# Fitting a nanobody to the loops of a Lactococcus DUF771 protein

How do you grip a patch that is both acidic and greasy? On our target, a DUF771 domain-containing protein from Lactococcus, loops set carboxylates beside aliphatic and aromatic side chains. A binder has to cover the nonpolar surface without stranding polar groups away from water.

Here is the target: MEQQMLTAQVTLVIPEDKVLIDKVEYQELKKSHLVTIDSMQEFCSYAGWSPDTMTKILLKPSIRNSIDIERNEEGWAYYGLGQGNHWWFLAEQAMDFIKNDLKKYIGK

And here is our starting nanobody: QVQLVESGGGLVQAEGSLRLSCLVSGDISNIKLMGWYRQAPGKQREFVARILPGGNTVYADSVRGRFTISKDNSKKTLYLQMGSLQPEDTAVYYCRLYSSGSYWGQGTQVTVSS

Predicted starting complex, target first:
């Protein structure tokens, strides 16, 4: 016996002070208000990469010299190496890196 | 919330020195970095110096060797010691702090006469 399906159209009224957006768009708006990203785990959650993989990429000398906030005026990543230190990132530049540069390292 | 109040600006002759101060008040837990920026008339705001939690410092090339950033945690104050000042250093100097948010002071005017 085949399952019978019934479809109905429903009209929902969105209050004037509300807007309907999809979950991905909401997450992008939420991320755009971040000032800092406060851990490697959080950074990797936005990138969809493992912390081990991301750390290996960020430790490459050419990358570190350009992004390390302690080495470069244009830096945006605080390298949390050693005891008592933890990674954190300036959010705007970090998200730009994920969007525009990270794909260059996929599978490499 | 965090508030930043700069002081120590003024008029100084070329080759002179000034020390800027930035008093930090409010919720200062988890400070990630502090720094100085400046904006000359008709120009965009530019980076001057920053100090990181471990005490490491970074300077713009134009001020390296002449300016020294430091902090006094007990006084909740960030400093910029400016030496060998030149007319090109004339600008409004702003304190900046990153913690759970990003904060700017109102700025203090530095004018270097020739």
């Amino acid at each position: 016996m085949e399952q019978q399906m019934l479809t109905a159209q429903v009209t929902l009224v969105i209050p004037e002070d509300k807007v309907l957006i999809d979950k991905v768009e909401y997450q992008e708006l939420k991320k755009s208000h971040l000032v800092t990203i406060d851990s490697m785990q959080e950074f990797c959650s936005y990138a969809g990469w493992s912390p081990d993989t991301m750390t290996k990429i960020l430790l490459k000398p050419s990358i570190r010299n350009s992004i390390d906030i302690e080495r470069n005026e244009e830096g945006w990543a605080y390298y949390g190496l050693g005891q008592g230190n933890h990674w954190w990132f300036l959010a705007e530049q970090a998200m730009d890196f994920i969007k525009n540069d990270l794909k260059k390292y996929i599978g490499k | 919330q965090v508030q930043l109040v700069e002081s120590g600006g003024g008029l100084v002759q070329a080759e002179g020195s000034l020390r800027l101060s930035c008093l930090v008040s409010g919720d200062i837990s988890n400070i990630k970095l502090m720094g100085w920026y400046r904006q000359a008339p008709g120009k965009q705001r530019e980076f001057v110096a920053r100090i990181l939690p471990g005490g490491n410092t970074v300077y713009a090339d134009s001020v390296r060797g002449r300016f020294t950033i430091s902090k006094d945690n007990s006084k909740k104050t960030l400093y910029l010691q400016m030496g060998s000042l030149q007319p090109e250093d004339t600008a409004v100097y702003y304190c900046r702090l990153y913690s759970s948010g990003s904060y700017w002071g109102q700025g203090t005017q530095v004018t270097v006469s020739s």

We number sequentially along each chain, without an antibody numbering scheme. Every structure is computed, and every effect on binding is a prediction from the modelled interface, not a measurement.

At the outset, the binder's CDR1 meets target D38, I69 and W88. CDR2 lies along the target loop from I69 to E73 and reaches Y78 and W88, while CDR3 covers target V35 and L90. We compare each mutant with the best design so far, the parent.

## N56->I, S99->T and G101->Q

Binder N56, in CDR2, rests against target E70 and hydrogen-bonds to it. In CDR3, S99 grazes target T36 and G101 grazes target V35. Carrying these three replacements, the binder is predicted to attach more firmly, so it becomes the parent.

I56 keeps the packing and gives up the hydrogen bond, which is evidently dispensable here. T99 and Q101 stay peripheral. Elsewhere, binder L52 leaves target W88, and binder D61 gains a backbone hydrogen bond with target E73, though their negative charges now sit close. We cannot credit any single replacement.

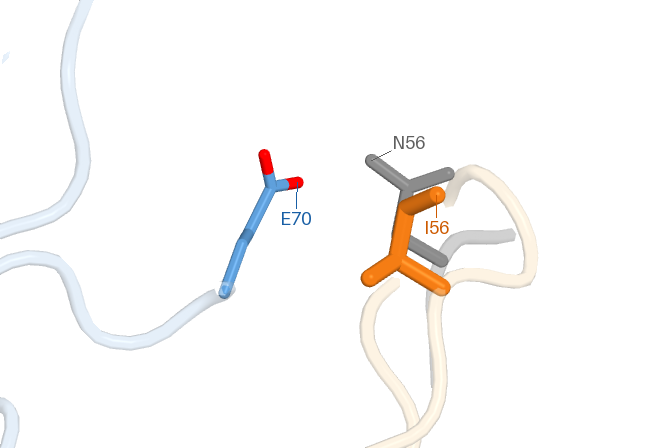
N56->I beside target E70, with the old side chain gray, the new one orange and target residues blue. The close-ups each come from a single predicted structure, whose polar contacts are dashed; the text counts only contacts that most of the models share.

## R50->L and Y98->M

Binder R50, in CDR2, hydrogen-bonds to the backbone of target I69, N72 and E73, and leans on I69 and E73. Y98, in CDR3, covers target V35 and L90. We evaluate the pair, and predicted binding is far weaker than the parent's.

No reliable pose emerges. Leucine's side chain cannot donate hydrogen bonds, a plausible cause, although methionine may contribute.

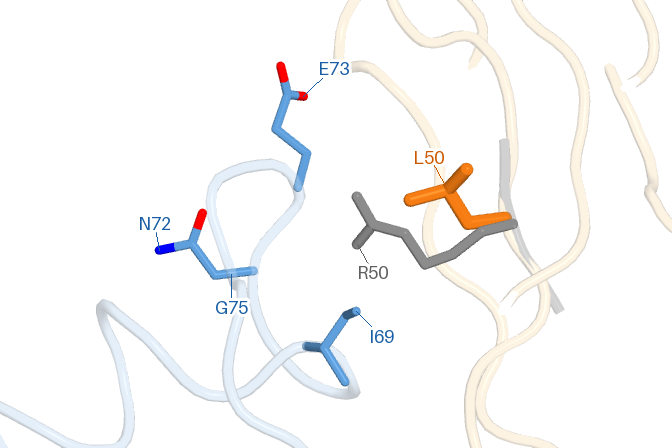
R50->L overlaid on the parent's pose, with target I69, N72, E73 and G75.

## S100->L

Binder S100, in CDR3, only brushes target V35, T36 and D38. If tested, this mutant is expected to come out far behind the parent.

Its placement on the target is uncertain. Perhaps leucine crowds the loop or puts grease beside the target's aspartate. Light contact need not mean spare room.

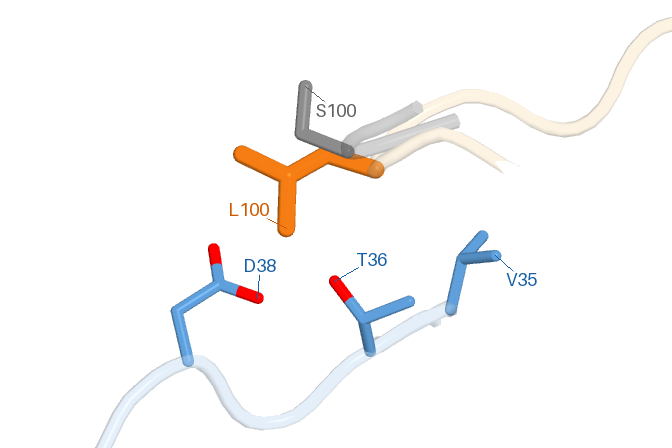
S100->L overlaid on the parent's pose, near target V35, T36 and D38.

## L52->R and I56->L

Both of these CDR2 residues lie against target E70. Against the parent, the mutant likely loses heavily on predicted binding.

The model finds no convincing arrangement. You might expect arginine to pair with that glutamate, but target I69, Y78 and W88 make the neighborhood largely nonpolar, which may suit a charge poorly. The altered branching at 56 could also matter.

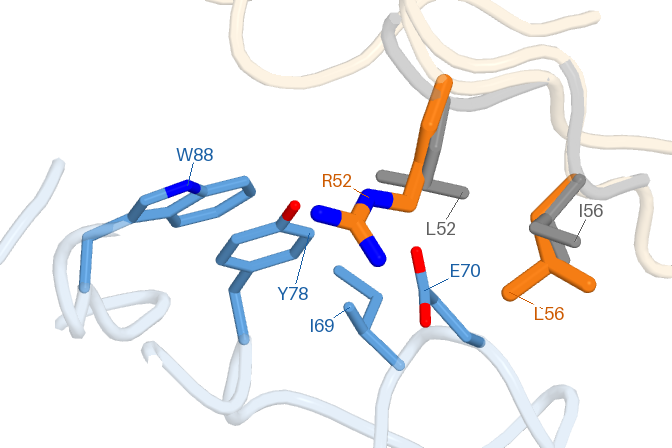
L52->R and I56->L overlaid on the parent's pose, with target I69, E70, Y78 and W88.

## L52->V, Y59->V and Q101->V

Binder L52 contacts target E70, while Y59, also in CDR2, skims target E73 and Q101 skims target V35. After these replacements, the binder shows a predicted loss in affinity, and we keep the parent.

V52 touches both E70 and Y78 of the target, and the other new valines remain marginal. Valine may fill the space at 52 less well, but the contacts do not explain the loss.

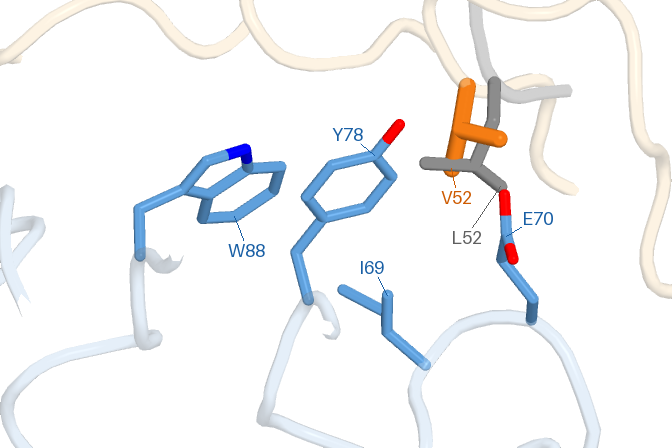
L52->V among target I69, E70, Y78 and W88.

## Y59->K and Y98->L

Binder Y59 sits at the fringe of target E73, and Y98 rests on target V35 and L90. Carrying both replacements, the binder is predicted to hold more firmly, and this is our new parent.

L98 shifts to target T36 and W88, where leucine may fit well against the indole ring. K59 still only grazes E73, without a salt bridge, although its charge could suit the acidic loop. Either replacement may be responsible.

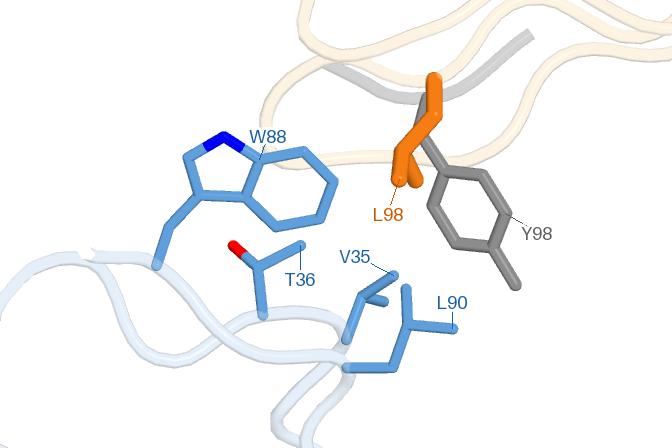
Y98->L with target V35, T36, W88 and L90.

## K32->N and L52->Y

Binder K32, in CDR1, forms a salt bridge with target D38 and lies across T36 and W88. L52 now touches target I69 and E70. On evaluation, the mutant is predicted to bind far more weakly than the parent.

There is no trustworthy pose to inspect. Asparagine has neither lysine's charge nor its reach, and tyrosine brings a ring and a hydroxyl to accommodate. We cannot separate these possible costs.

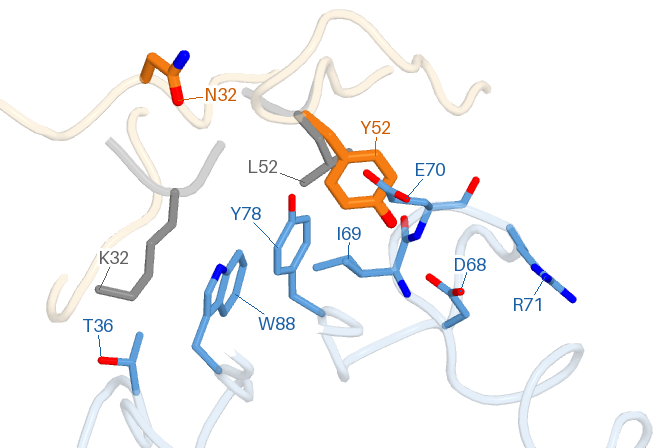
K32->N and L52->Y overlaid on the parent's pose, with target residues including T36, I69, E70, Y78 and W88.

## R50->Y

Binder R50 still bonds to the target backbone at I69, N72 and E73. A test of tyrosine here is expected to put it well behind the parent.

The model cannot settle on a pose, and this time one replacement is responsible. A rigid ring with a hydroxyl probably cannot imitate a flexible arginine offering hydrogen bonds in several directions.

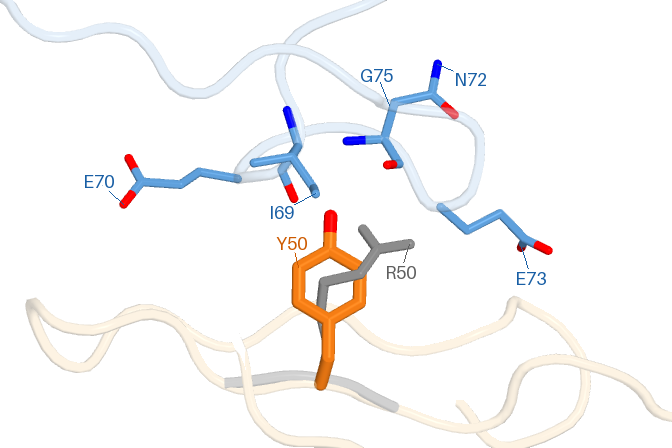
R50->Y overlaid on the parent's pose, with target I69, E70, N72, E73 and G75.

## L52->F

Binder L52 nestles against target I69 and E70. Against the parent, phenylalanine likely wins on predicted binding, and we carry it forward.

F52 keeps those contacts and adds target Y78, and the gain belongs to this replacement alone. Valine also reached Y78 in a losing mutant, so touching it is no guarantee. The broad, nonpolar ring probably fills the space better.

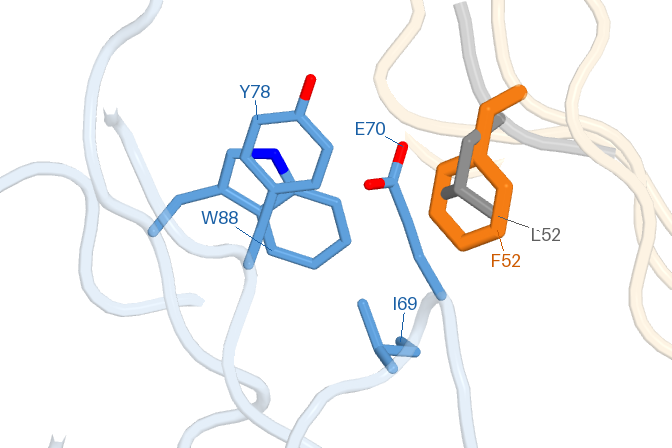
L52->F among target I69, E70, Y78 and W88.

## R50->L and Q101->V

Binder R50 holds the backbone of the target's acidic loop, while Q101 hardly meets target V35. After these replacements, we see a large predicted loss in affinity relative to the parent.

The docking is unreliable. Both replacements have appeared in losing mutants, but the missing arginine hydrogen bonds are the likelier cause.

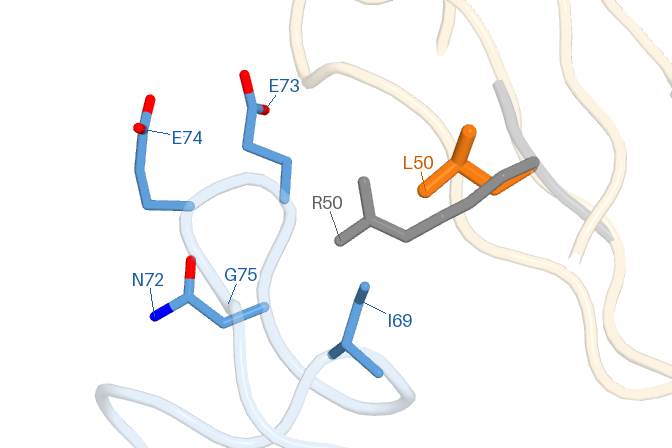
R50->L overlaid on the parent's pose, with target I69, N72, E73, E74 and G75.

## F52->W, V58->G and L98->V

Binder F52 contacts target I69, E70 and Y78. V58, in CDR2, lies against target E70 and E73, and L98 against target T36 and W88. Carrying all three replacements, the binder is predicted to attach much less firmly.

We get no dependable pose. Tryptophan may be too large, glycine removes a packing side chain, and valine shortens another. Any of these could hurt.

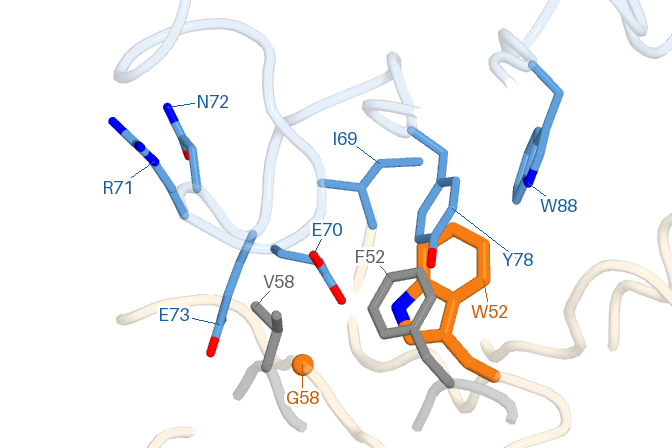
F52->W and V58->G with target residues including I69, E70, E73, Y78 and W88.

## R50->G

Here we remove the side chain of binder R50, which bonds to the backbone of target I69, N72 and E73. We evaluate the mutant, and it is predicted to bind more weakly than the parent, which stays.

The binder adopts a different pose, with G50 making no lasting target contact. Arginine therefore seems to help set the orientation. The loss is smaller than with tyrosine, perhaps because glycine leaves no ill-fitting bulk.

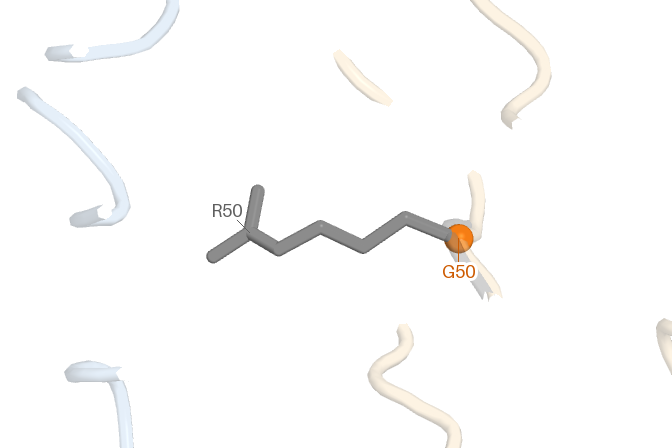
R50->G, with the parent laid onto the mutant's pose and no target residue close enough to draw.

## R50->M, F52->V and I56->V

Within CDR2, R50 bonds to the target's loop backbone, F52 spans target I69, E70 and Y78, and I56 touches target E70. If tested, this mutant is expected to trail the parent by a wide margin.

No credible pose appears. Methionine is long and flexible but lacks arginine's donors, and both valines offer less surface. The losses may well compound.

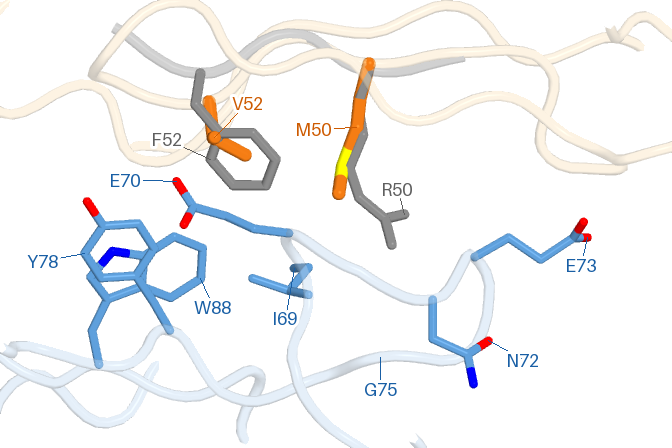
R50->M and F52->V overlaid on the parent's pose, with target residues including I69, E70, N72, E73 and Y78.

## S29->L

Binder S29, in CDR1, has no persistent contact with the target. Against the parent, leucine here likely loses badly on predicted binding.

L29 makes no steady contact either, yet binder L33 loses target I69 and W88, and binder R50 stops leaning on target E73. The effect appears indirect, perhaps through a reshaped CDR1.

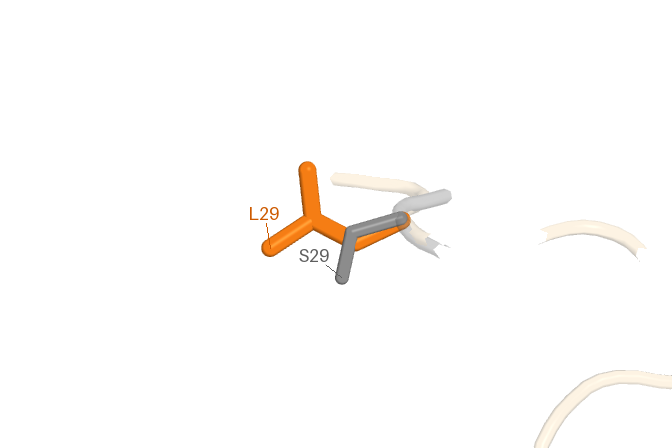
S29->L, with no target residue near enough to draw.

## L98->R

Binder L98 sits against target T36 and W88. After this replacement, the binder shows a steep predicted drop in affinity from the parent.

Its position on the target is unresolved. Arginine can stack on tryptophan, but here it probably pushes a long, charged group into a mostly nonpolar patch.

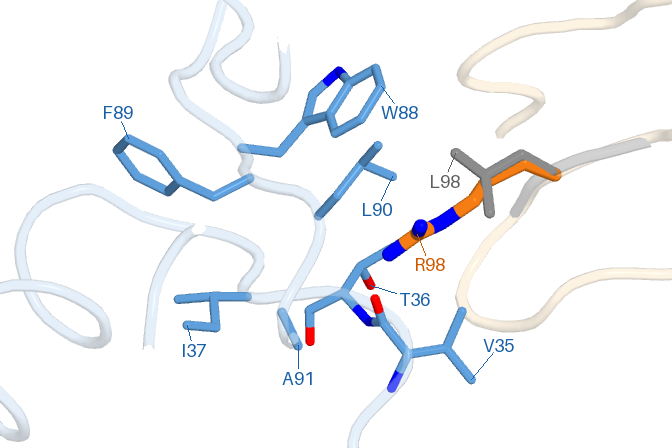
L98->R overlaid on the parent's pose, with target residues including V35, T36, W88 and L90.

## F52->L, L98->Y and Q101->G

These replacements restore starting residues. In the parent, F52 meets target I69, E70 and Y78, L98 meets target T36 and W88, and Q101 brushes target V35. Carrying the reversions, the binder is predicted to attach far less firmly.

L52 touches target E70 and W88 but loses I69 and Y78. Y98 returns to target V35 and L90, and G101 stays peripheral. This fits the benefit of F52, without telling us what the other positions contribute.

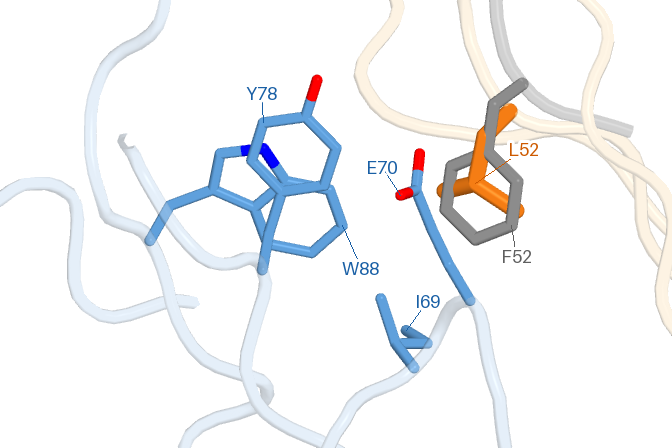
F52->L among target I69, E70, Y78 and W88.

## What this target asks of a binder

The best design carries L52->F, N56->I, Y59->K, Y98->L, S99->T and G101->Q. It is predicted to bind far better than the start, with moderate confidence in the modelled interface.

Here is its sequence: QVQLVESGGGLVQAEGSLRLSCLVSGDISNIKLMGWYRQAPGKQREFVARIFPGGITVKADSVRGRFTISKDNSKKTLYLQMGSLQPEDTAVYYCRLLTSQSYWGQGTQVTVSS

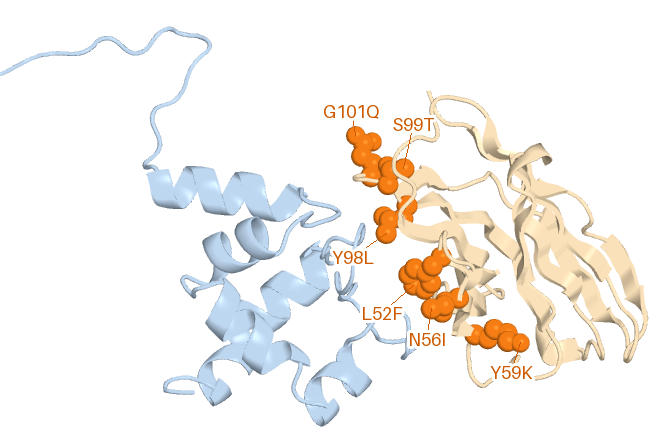
The final complex, with the target pale blue, the binder pale orange and side chains that differ from the start as orange spheres.

The predictions favor arginine at binder position 50, donating hydrogen bonds to the backbone of target I69, N72 and E73. Every mutant lacking it falls behind. At 52 they favor phenylalanine, against target I69, E70 and Y78, the only gain traced to a single replacement.

Around that core, the favored design uses nonpolar binder residues: L33 on target I69 and W88, L98 on target T36 and W88, and I56, V58 and framework F47 along target E70 and E73. Binder K32 supplies a salt bridge to target D38, and binder D61 a backbone hydrogen bond with target E73. These individual roles are less firmly established.

The predictions argue against arginine at 98, and against leucine in place of the small serines at 29 and 100, even though those serines make little or no contact. On this acidic, greasy site, they favor positive charge where it has a definite partner, and well-fitted nonpolar side chains around it.